# Swaps in a minibinder against a bacterial PqqD family protein

The binder covered two adjoining surfaces of its target, a bacterial PqqD family protein. One was a set of strands with exposed aliphatic and aromatic side chains, and the other was a hydrophobic patch among the helices, bordered by acidic residues.

Target sequence: MLSSKEAAPMYGSLSLSTRLQIPEGVVHRDLEGELVLLNLDTGIYFGLDPVGTRIWHLLETGRTLSQVVSMLLEEYDVTEAQGRQDLERFIGQMLEKGLIAIANETVS

The 83-residue starting binder met these surfaces with an arginine-rich loop, a short strand and two helices.

Starting sequence: MSRRRRRRYRRFFIYEIPPEEFDEMAKKLKKATKRLREAKRGGEVSLAEALEDWLKELEKNFKFLRPAFRKAYEEAEREEEEQ

Predicted starting complex, target first:
């Protein structure tokens, strides 16, 4: 029950209340500080750099986007504005590539 | 002082690795990938077994795949900066 921004739309903007999950059709492996992902539905491989790998694992453990932003600001020398912007793009790309999915609704 | 500047920030990207860039070195990985995809879709091969095989092949081949991953990352970063 982490209290984050409530009831934000998922399209076109970062929704801090959106719950995300890793689809069963995605497998992954950490290799030398980076992450290799395979989308089993498409057969396409993807890679994540170290920061993206950290984010992936936060999402894998059920952290919200708000929690991901908080960890970025605490662990990396990034401004909130830049971190949010990069996270929004990253999440959008992950959704588009089928590497994460919106959990069965973020109930308001 | 323990500050949030513990790690240097780099913009993070997802980058796609085309299978063609590692054809010869990745043949066994491609085969393991196909088996894993079939197992996921309810094939006869156990999903757990196919996953273990895939993980083993991935680890064996990572050092040969790393240049392709690096190249793809650099391209993604360049594309983002040039938009």
């Amino acid at each position: 029950m982490l209290s984050s921004k409530e009831a934000a739309p998922m399209y076109g903007s970062l929704s801090l209340s959106t719950r995300l999950q890793i689809p069963e059709g995605v497998v992954h492996r950490d290799l030398e500080g980076e992450l290799v992902l395979l989308n089993l539905d498409t057969g396409i491989y993807f890679g994540l750099d170290p920061v993206g790998t950290r984010i992936w694992h936060l999402l894998e453990t059920g952290r919200t986007l708000s929690q991901v932003v908080s960890m970025l600001l605490e662990e990396y020398d990034v401004t909130e504005a830049q971190g949010r912007q990069d996270l929004e793009r990253f999440i959008g790309q992950m959704l588009e590539k089928g590497l994460i999915a919106i959990a069965n609704e973020t109930v308001s | 002082m323990s500050r949030r500047r513990r790690r240097r920030y780099r913009r993070f990207f997802i980058y796609e690795i085309p299978p063609e860039e590692f054809d010869e070195m990745a043949k066994k990985l491609k085969k393991a990938t196909k088996r894993l995809r079939e197992a996921k879709r309810g094939g006869e091969v156990s999903l757990a077994e196919a996953l273990e095989d895939w993980l083993k092949e991935l680890e064996k081949n990572f050092k040969f795949l790393r240049p392709a991953f690096r190249k793809a990352y650099e391209e993604a970063e360049r594309e983002e900066e040039e938009q």

All structures and binding effects described here were computed, not measured. Each variant was made from the baseline, meaning the best design up to that point, and compared with it. Swaps always refer to binder residues.

## F69T + Q83A

Binder F69, in the second helix, lay against target V36 and G47, while the terminal Q83 had no lasting contact. Predicted affinity was essentially unchanged, and the baseline stayed. T69 only grazed target E34, suggesting that the ring was dispensable in this design.

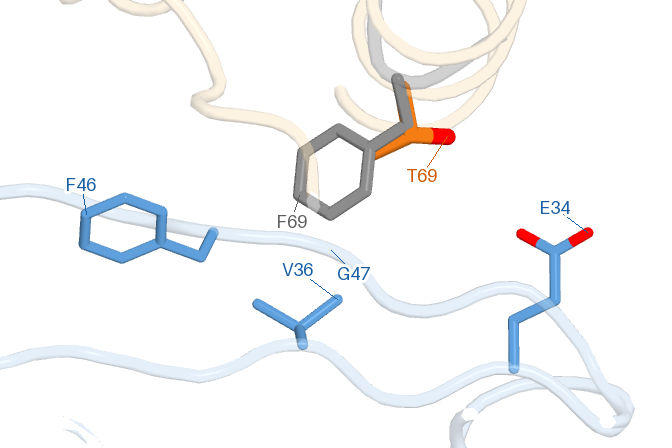
F69T is shown with the old side chain in gray, the new one in orange, and target E34, V36, F46 and G47 in blue. The close-ups each come from a single predicted structure, whose polar contacts are dashed; a bond that most other predictions lack is treated as absent in the text.

## R5Y + R11Q

In the binder's opening loop, R5 had no regular partner and R11 formed a salt bridge with target D86. The variant was predicted to bind worse. It could not be placed reliably, so the lost charge pairing is only a possible cause.

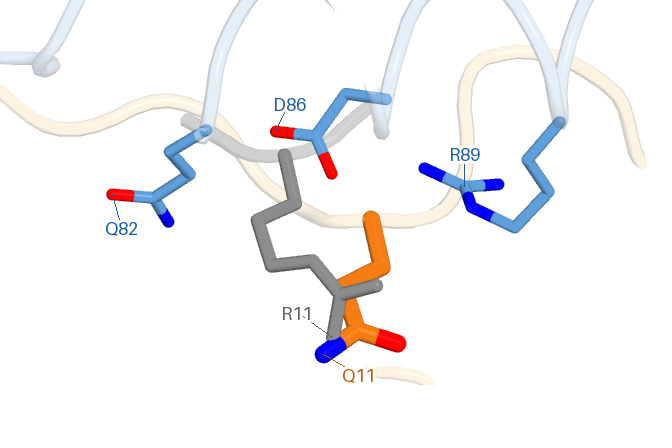
R11Q is shown beside target Q82, D86 and R89.

## P18V + R37T

Binder P18 made no lasting contact. R37, in the first helix, hydrogen-bonded to the backbone of target L40 and D41 and touched L40, T42 and G43. Predicted affinity increased, and both swaps entered the baseline. T37 touched only target L40, and V18 found no partner, so the contacts do not explain the gain.

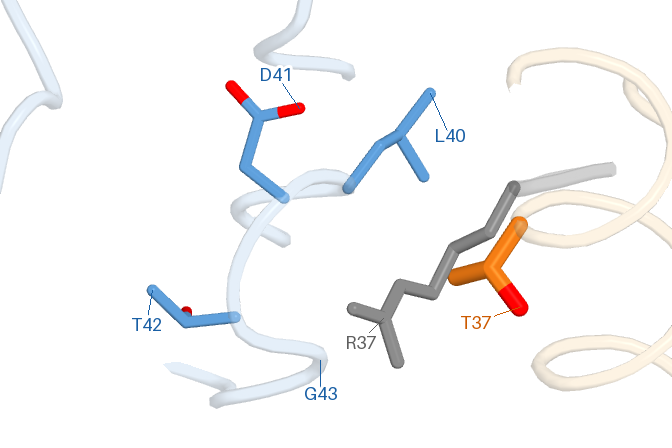
R37T is shown against target L40, D41, T42 and G43.

## R7S + R11N

Binder R7 paired its backbone with target E75 and D77 and leaned on Y76, while R11 bridged to target D86. Together the swaps were expected to hurt. S7 and N11 merely brushed the target, and the missing backbone bonds and salt bridge probably loosened the loop from this acidic region.

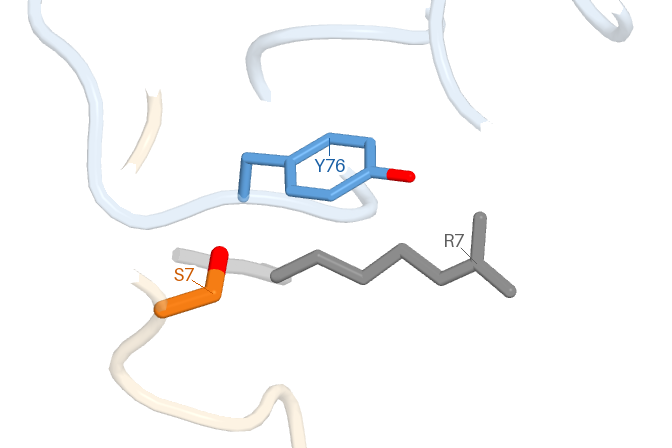
R7S is shown near target Y76, with the old binder overlaid on the new pose.

## E16D + R66I

E16, on the binder's strand, touched target I44, and R66, in the second helix, formed a salt bridge with target E32. The result was a predicted loss, with no dependable pose. Aspartate has less reach and isoleucine cannot pair with an acid, so either swap could have contributed.

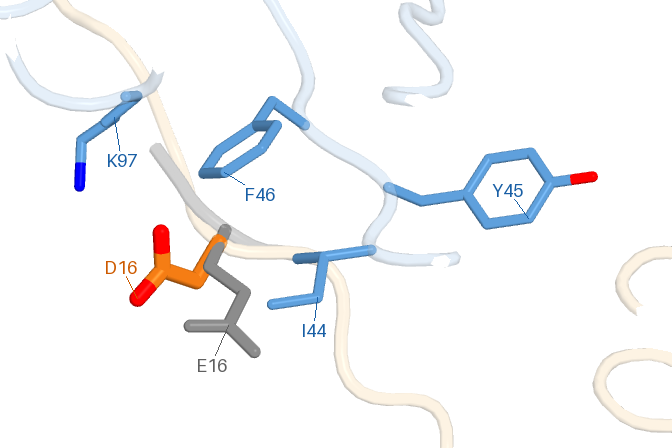
E16D is shown with target I44, Y45, F46 and K97.

## Y15P

Y15, on the binder's strand, rested on target G47 and L48 and hydrogen-bonded to the backbone of both. The modelled interface improved, making this variant the baseline. P15 retained the backbone bond to target G47, binder I14 reached target F90, and binder Y73 gained a hydrogen bond to target D49. Removing the bulky ring may have let its neighbours settle closer.

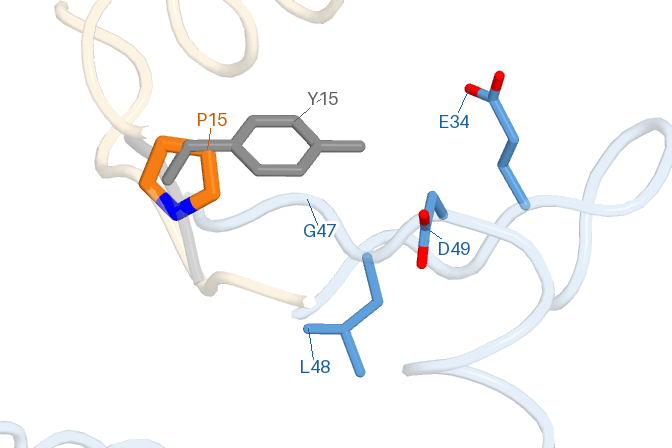
Y15P is shown among target E34, G47, L48 and D49.

## Y9W + F22Y

Binder loop residue Y9 touched target Y76 and V78 and hydrogen-bonded with D77 and D86, while binder F22 lay on target Y45. Predicted affinity decreased sharply. W9 added contacts with target V51 and L72, but Y22 lost its partner and binder R11 lost its salt bridge. These losses may have outweighed the extra packing.

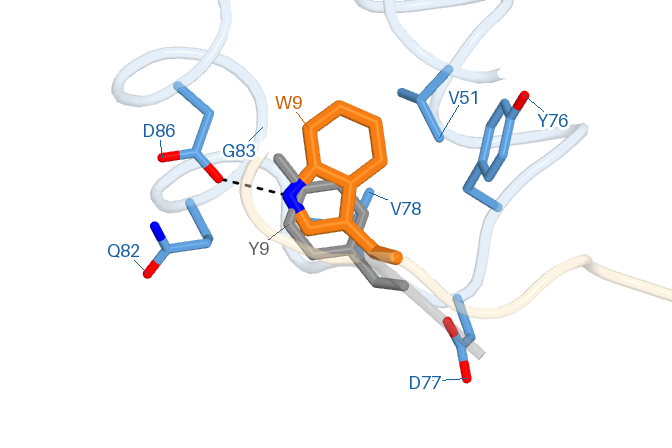
Y9W is shown with target residues including V51, Y76, V78 and D86.

## Y9H + P15N

Binder Y9 spanned target Y76, D77, V78 and D86, and P15 bonded to the backbone of target G47. This pair was predicted to bind worse. N15 preserved the backbone bond, whereas H9 had no stable contact and the salt bridge from binder R11 disappeared. That points to position 9, although the swaps were not separated.

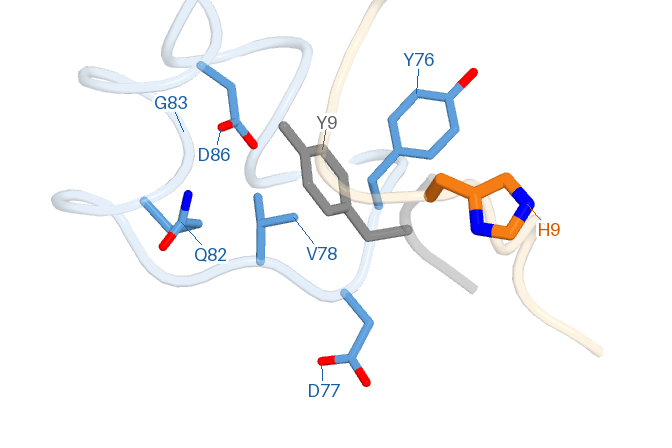
Y9H is shown near target Y76, D77, V78 and D86.

## I14Q + L51R + R66A

Binder I14 nestled among target F46, L48, F90, Q93 and M94. In the second helix, L51 touched target V27 and R66 paired with target E32. A large predicted loss followed, and the model gave no trustworthy placement. Polar side chains at hydrophobic contacts, along with a removed salt bridge, were plausible causes.

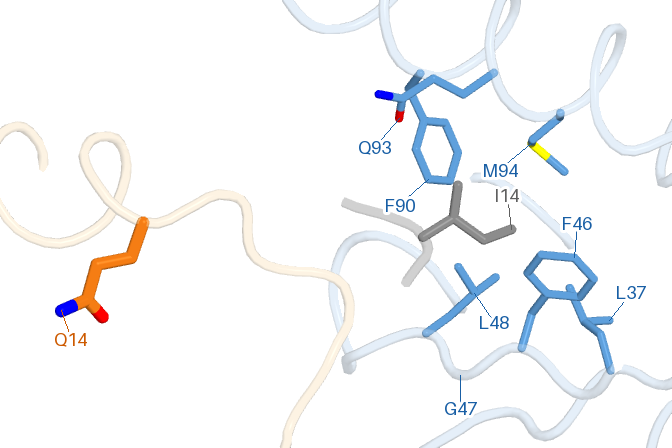
I14Q is shown among target F46, L48, F90 and M94, with the variant overlaid on the earlier design's pose.

## Y9W

This time binder Y9, which engaged target Y76, D77, V78 and D86, was swapped alone. The modelled interface deteriorated. W9 reached target V51, L72 and G83 but gave up the backbone bond to D77, and binder F12 lost contact with target L72 and L87. The larger ring probably competed with F12 for space.

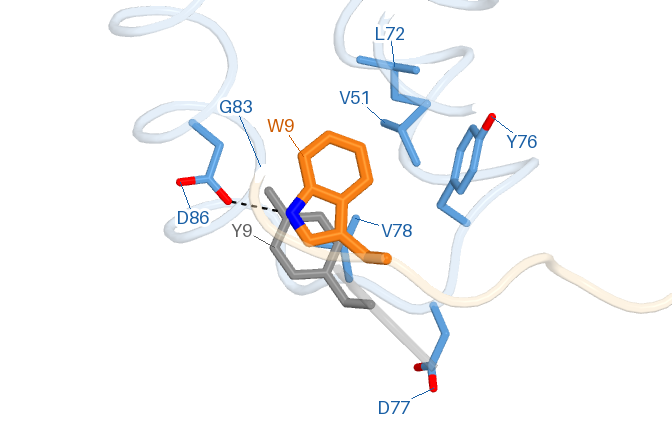
Y9W is shown beside target V51, L72, Y76 and D86.

## I17N + L55M

I17, on the binder's strand, met target Y45 through both backbone pairing and packing, and L55, in the second helix, lay along target R29. The variant was predicted to bind far worse. M55 still touched target R29, but N17 came away from the target. A polar residue at 17 may have destabilised the strand pairing.

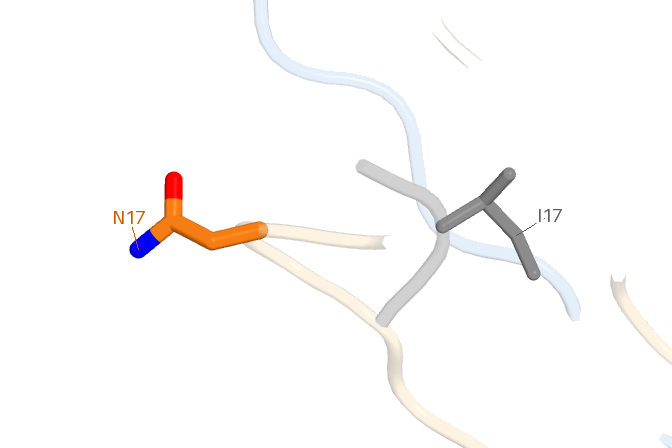
I17N is shown with the old binder overlaid on the new pose and no target residue near enough to draw.

## R7K + F13Y + L55F

Binder R7 ran along target E75, Y76 and D77, F13 touched target R89, and L55 touched target R29. Predicted affinity decreased. Each new residue kept its predecessor's contacts, and although binder F62 lost target V36, the contacts offered no clear explanation.

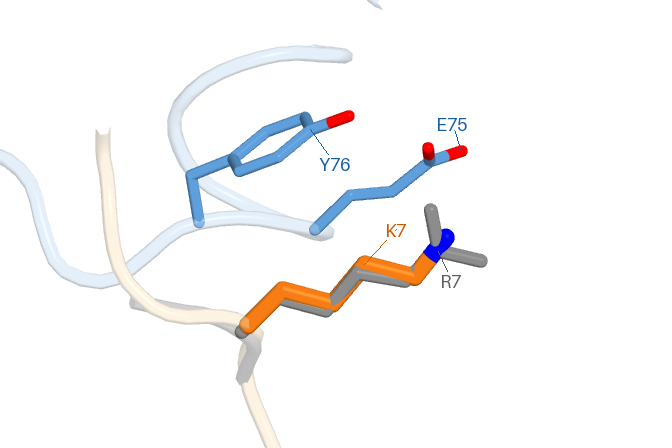
R7K is shown next to target E75 and Y76.

## R4N + W54Y + E59W

Binder R4 skimmed target E74 and E75. In the second helix, W54 covered target V27, L38 and Y45 and hydrogen-bonded to Y45, while E59 formed a salt bridge with target R29. The combination was expected to hurt. Neither N4 nor Y54 held a contact, and W59 spread over target R29, L31 and V36. That packing apparently did not make up for the lost interactions.

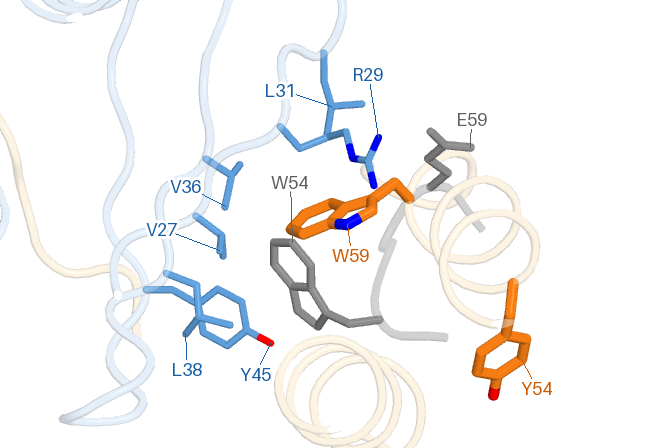
E59W and W54Y are shown over target V27, R29, L31, V36, L38 and Y45.

## Y9L + L36M + R66K

Binder Y9 engaged target Y76, D77, V78 and D86, L36 touched target L40, and R66 paired with target E32. The swaps brought a predicted loss. K66 kept the salt bridge and M36 added target V27, but L9 hardly reached target D86 and binder R6 lost contacts nearby. A loosened opening loop seemed the likeliest cause.

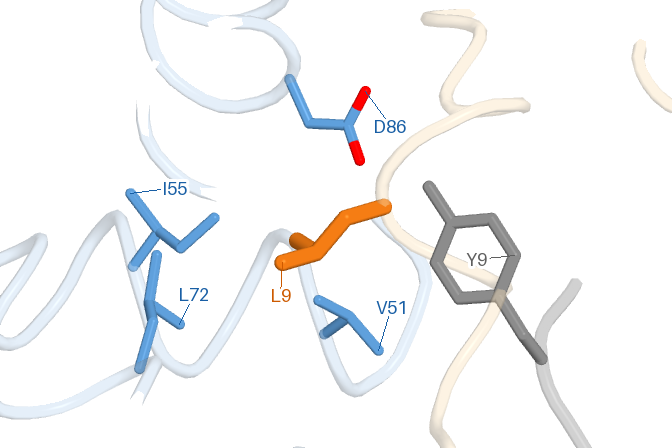
Y9L is shown with target V51, I55, L72 and D86, the old binder overlaid on the new pose.

## P15G + E16Q + K40Y

Binder P15 bonded to the backbone of target G47, and E16 touched target I44 and F46 while bridging to K97. K40, in the first helix, touched target L40 and bridged to D41. The variant was predicted to bind better and became the baseline. G15 kept the backbone bond, Q16 kept its packing and hydrogen-bonded to target K97, and Y40 lay across target G25 and L40. The ring's broader coverage may have helped, though the gain cannot be assigned to one swap.

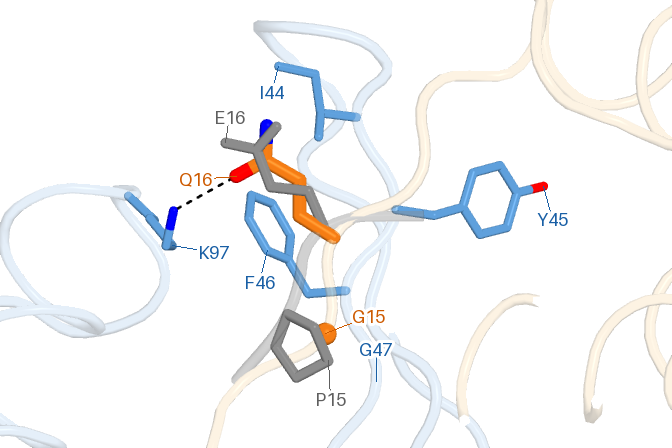
E16Q and P15G are shown along target I44, Y45, F46, G47 and K97.

## Y40I

Binder Y40 rested on target G25 and L40. With this single swap, predicted affinity decreased steeply. I40 reached only target L40, and neighbouring binder R41 lost its hydrogen bond to the backbone of target D41. A short, branched side chain probably could not span the surface that the flat ring had covered.

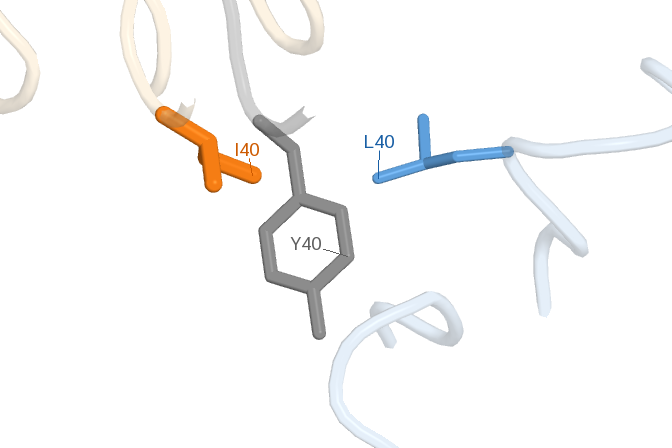
Y40I is shown beside target L40, with the old binder overlaid on the new pose.

## R7Y + F13N

Binder R7 paired with the backbone of target E75 and D77 and touched Y76, while F13 leaned on target R89. The modelled interface deteriorated markedly. Y7 touched target E75 and Y76 without the backbone bonds, and N13 hydrogen-bonded to target R89 in place of packing. The loop may have slipped out of alignment, but either swap could have been responsible.

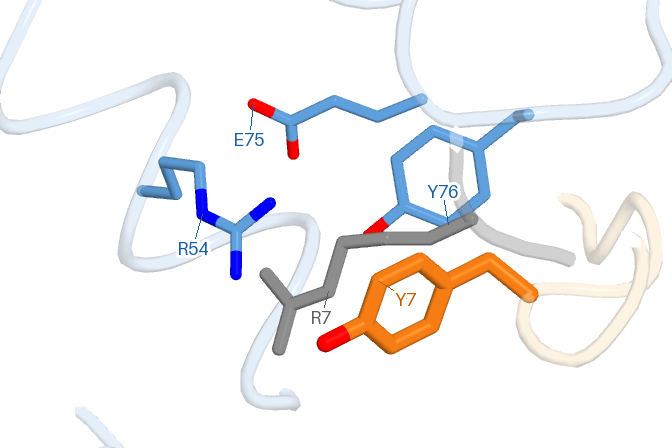
R7Y is shown near target R54, E75 and Y76.

## S2G + Y40L + E80D

Binder S2 had no regular partner, Y40 covered target G25 and L40, and E80, late in the second helix, touched target R89. These swaps were expected to hurt. G2 remained free and D80 scarcely reached target R89. Like isoleucine, leucine at binder position 40 missed target G25, consistent with a preference for the ring.

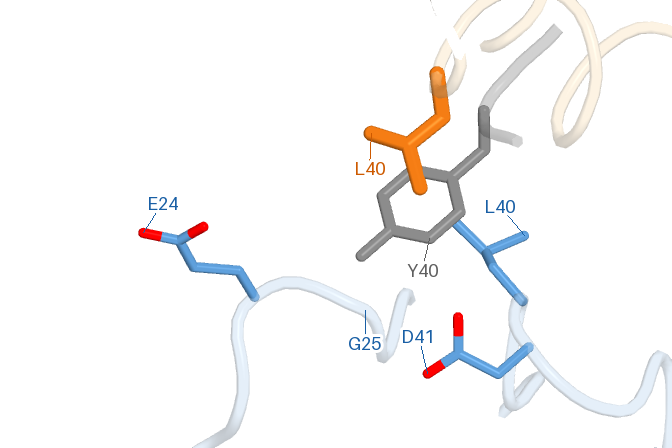
Y40L is shown with target E24, G25, L40 and D41.

## I17V + Y73M

Binder I17 paired with the backbone of target Y45. Y73, in the second helix, lay on target G47, L48 and D49 and hydrogen-bonded to E34 and the L48 backbone. Predicted affinity increased, and both swaps were kept. V17 preserved the strand pairing, while M73 touched target L48 and D49 without hydrogen bonds. Valine suits strands and methionine is flexible, which may have eased the fit, but the contacts alone do not account for the gain.

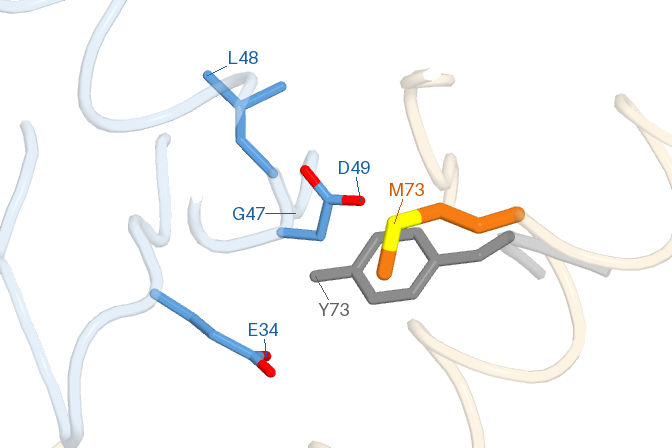
Y73M is shown against target E34, G47, L48 and D49.

## The resulting design

The I17V + Y73M variant was the best overall and was predicted to bind far better than the starting binder. Relative to the start, it carried Y15G + E16Q + I17V + P18V + R37T + K40Y + Y73M.

Final sequence: MSRRRRRRYRRFFIGQVVPEEFDEMAKKLKKATKRLTEAYRGGEVSLAEALEDWLKELEKNFKFLRPAFRKAMEEAEREEEEQ

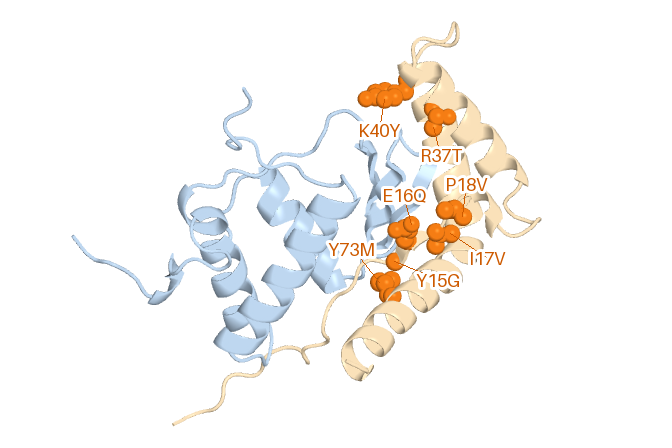
The whole final complex is shown with the target in pale blue, the binder in pale orange, and side chains that differ from the start as orange spheres.

## What this target wants from a binder

Around the target's helices and acidic loop, the predictions favored a closely fitted binder loop. R7 paired with the backbone of target E75 and D77, Y9 and R11 engaged target D86, and F12 and I14 filled the hydrophobic patch around target F90. Tyrosine was preferred to tryptophan at 9 in a direct comparison. The case for R7, R11 and I14 rested on combined swaps, and F12 was never varied.

Along target Y45 to G47, the predictions favored backbone pairing with the binder's strand. The preferred designs had glycine or proline at binder position 15, a side chain long enough to reach target K97 at 16, and a branched hydrophobic residue at 17.

On the binder's helices, the clearest predicted preference was for tyrosine at 40, over target G25 and L40. The best design also kept W54 against target V27, L38 and Y45, with salt bridges from E59 to target R29 and from R66 to target E32. It accommodated threonine at 37 and methionine at 73.

The predictions argued against polar residues at binder positions 14 and 17, isoleucine or leucine at 40, and swaps that disturbed the loop from 7 to 13. Added contact was no guarantee of a predicted gain, since a larger side chain could touch more of the target while its neighbour lost hold.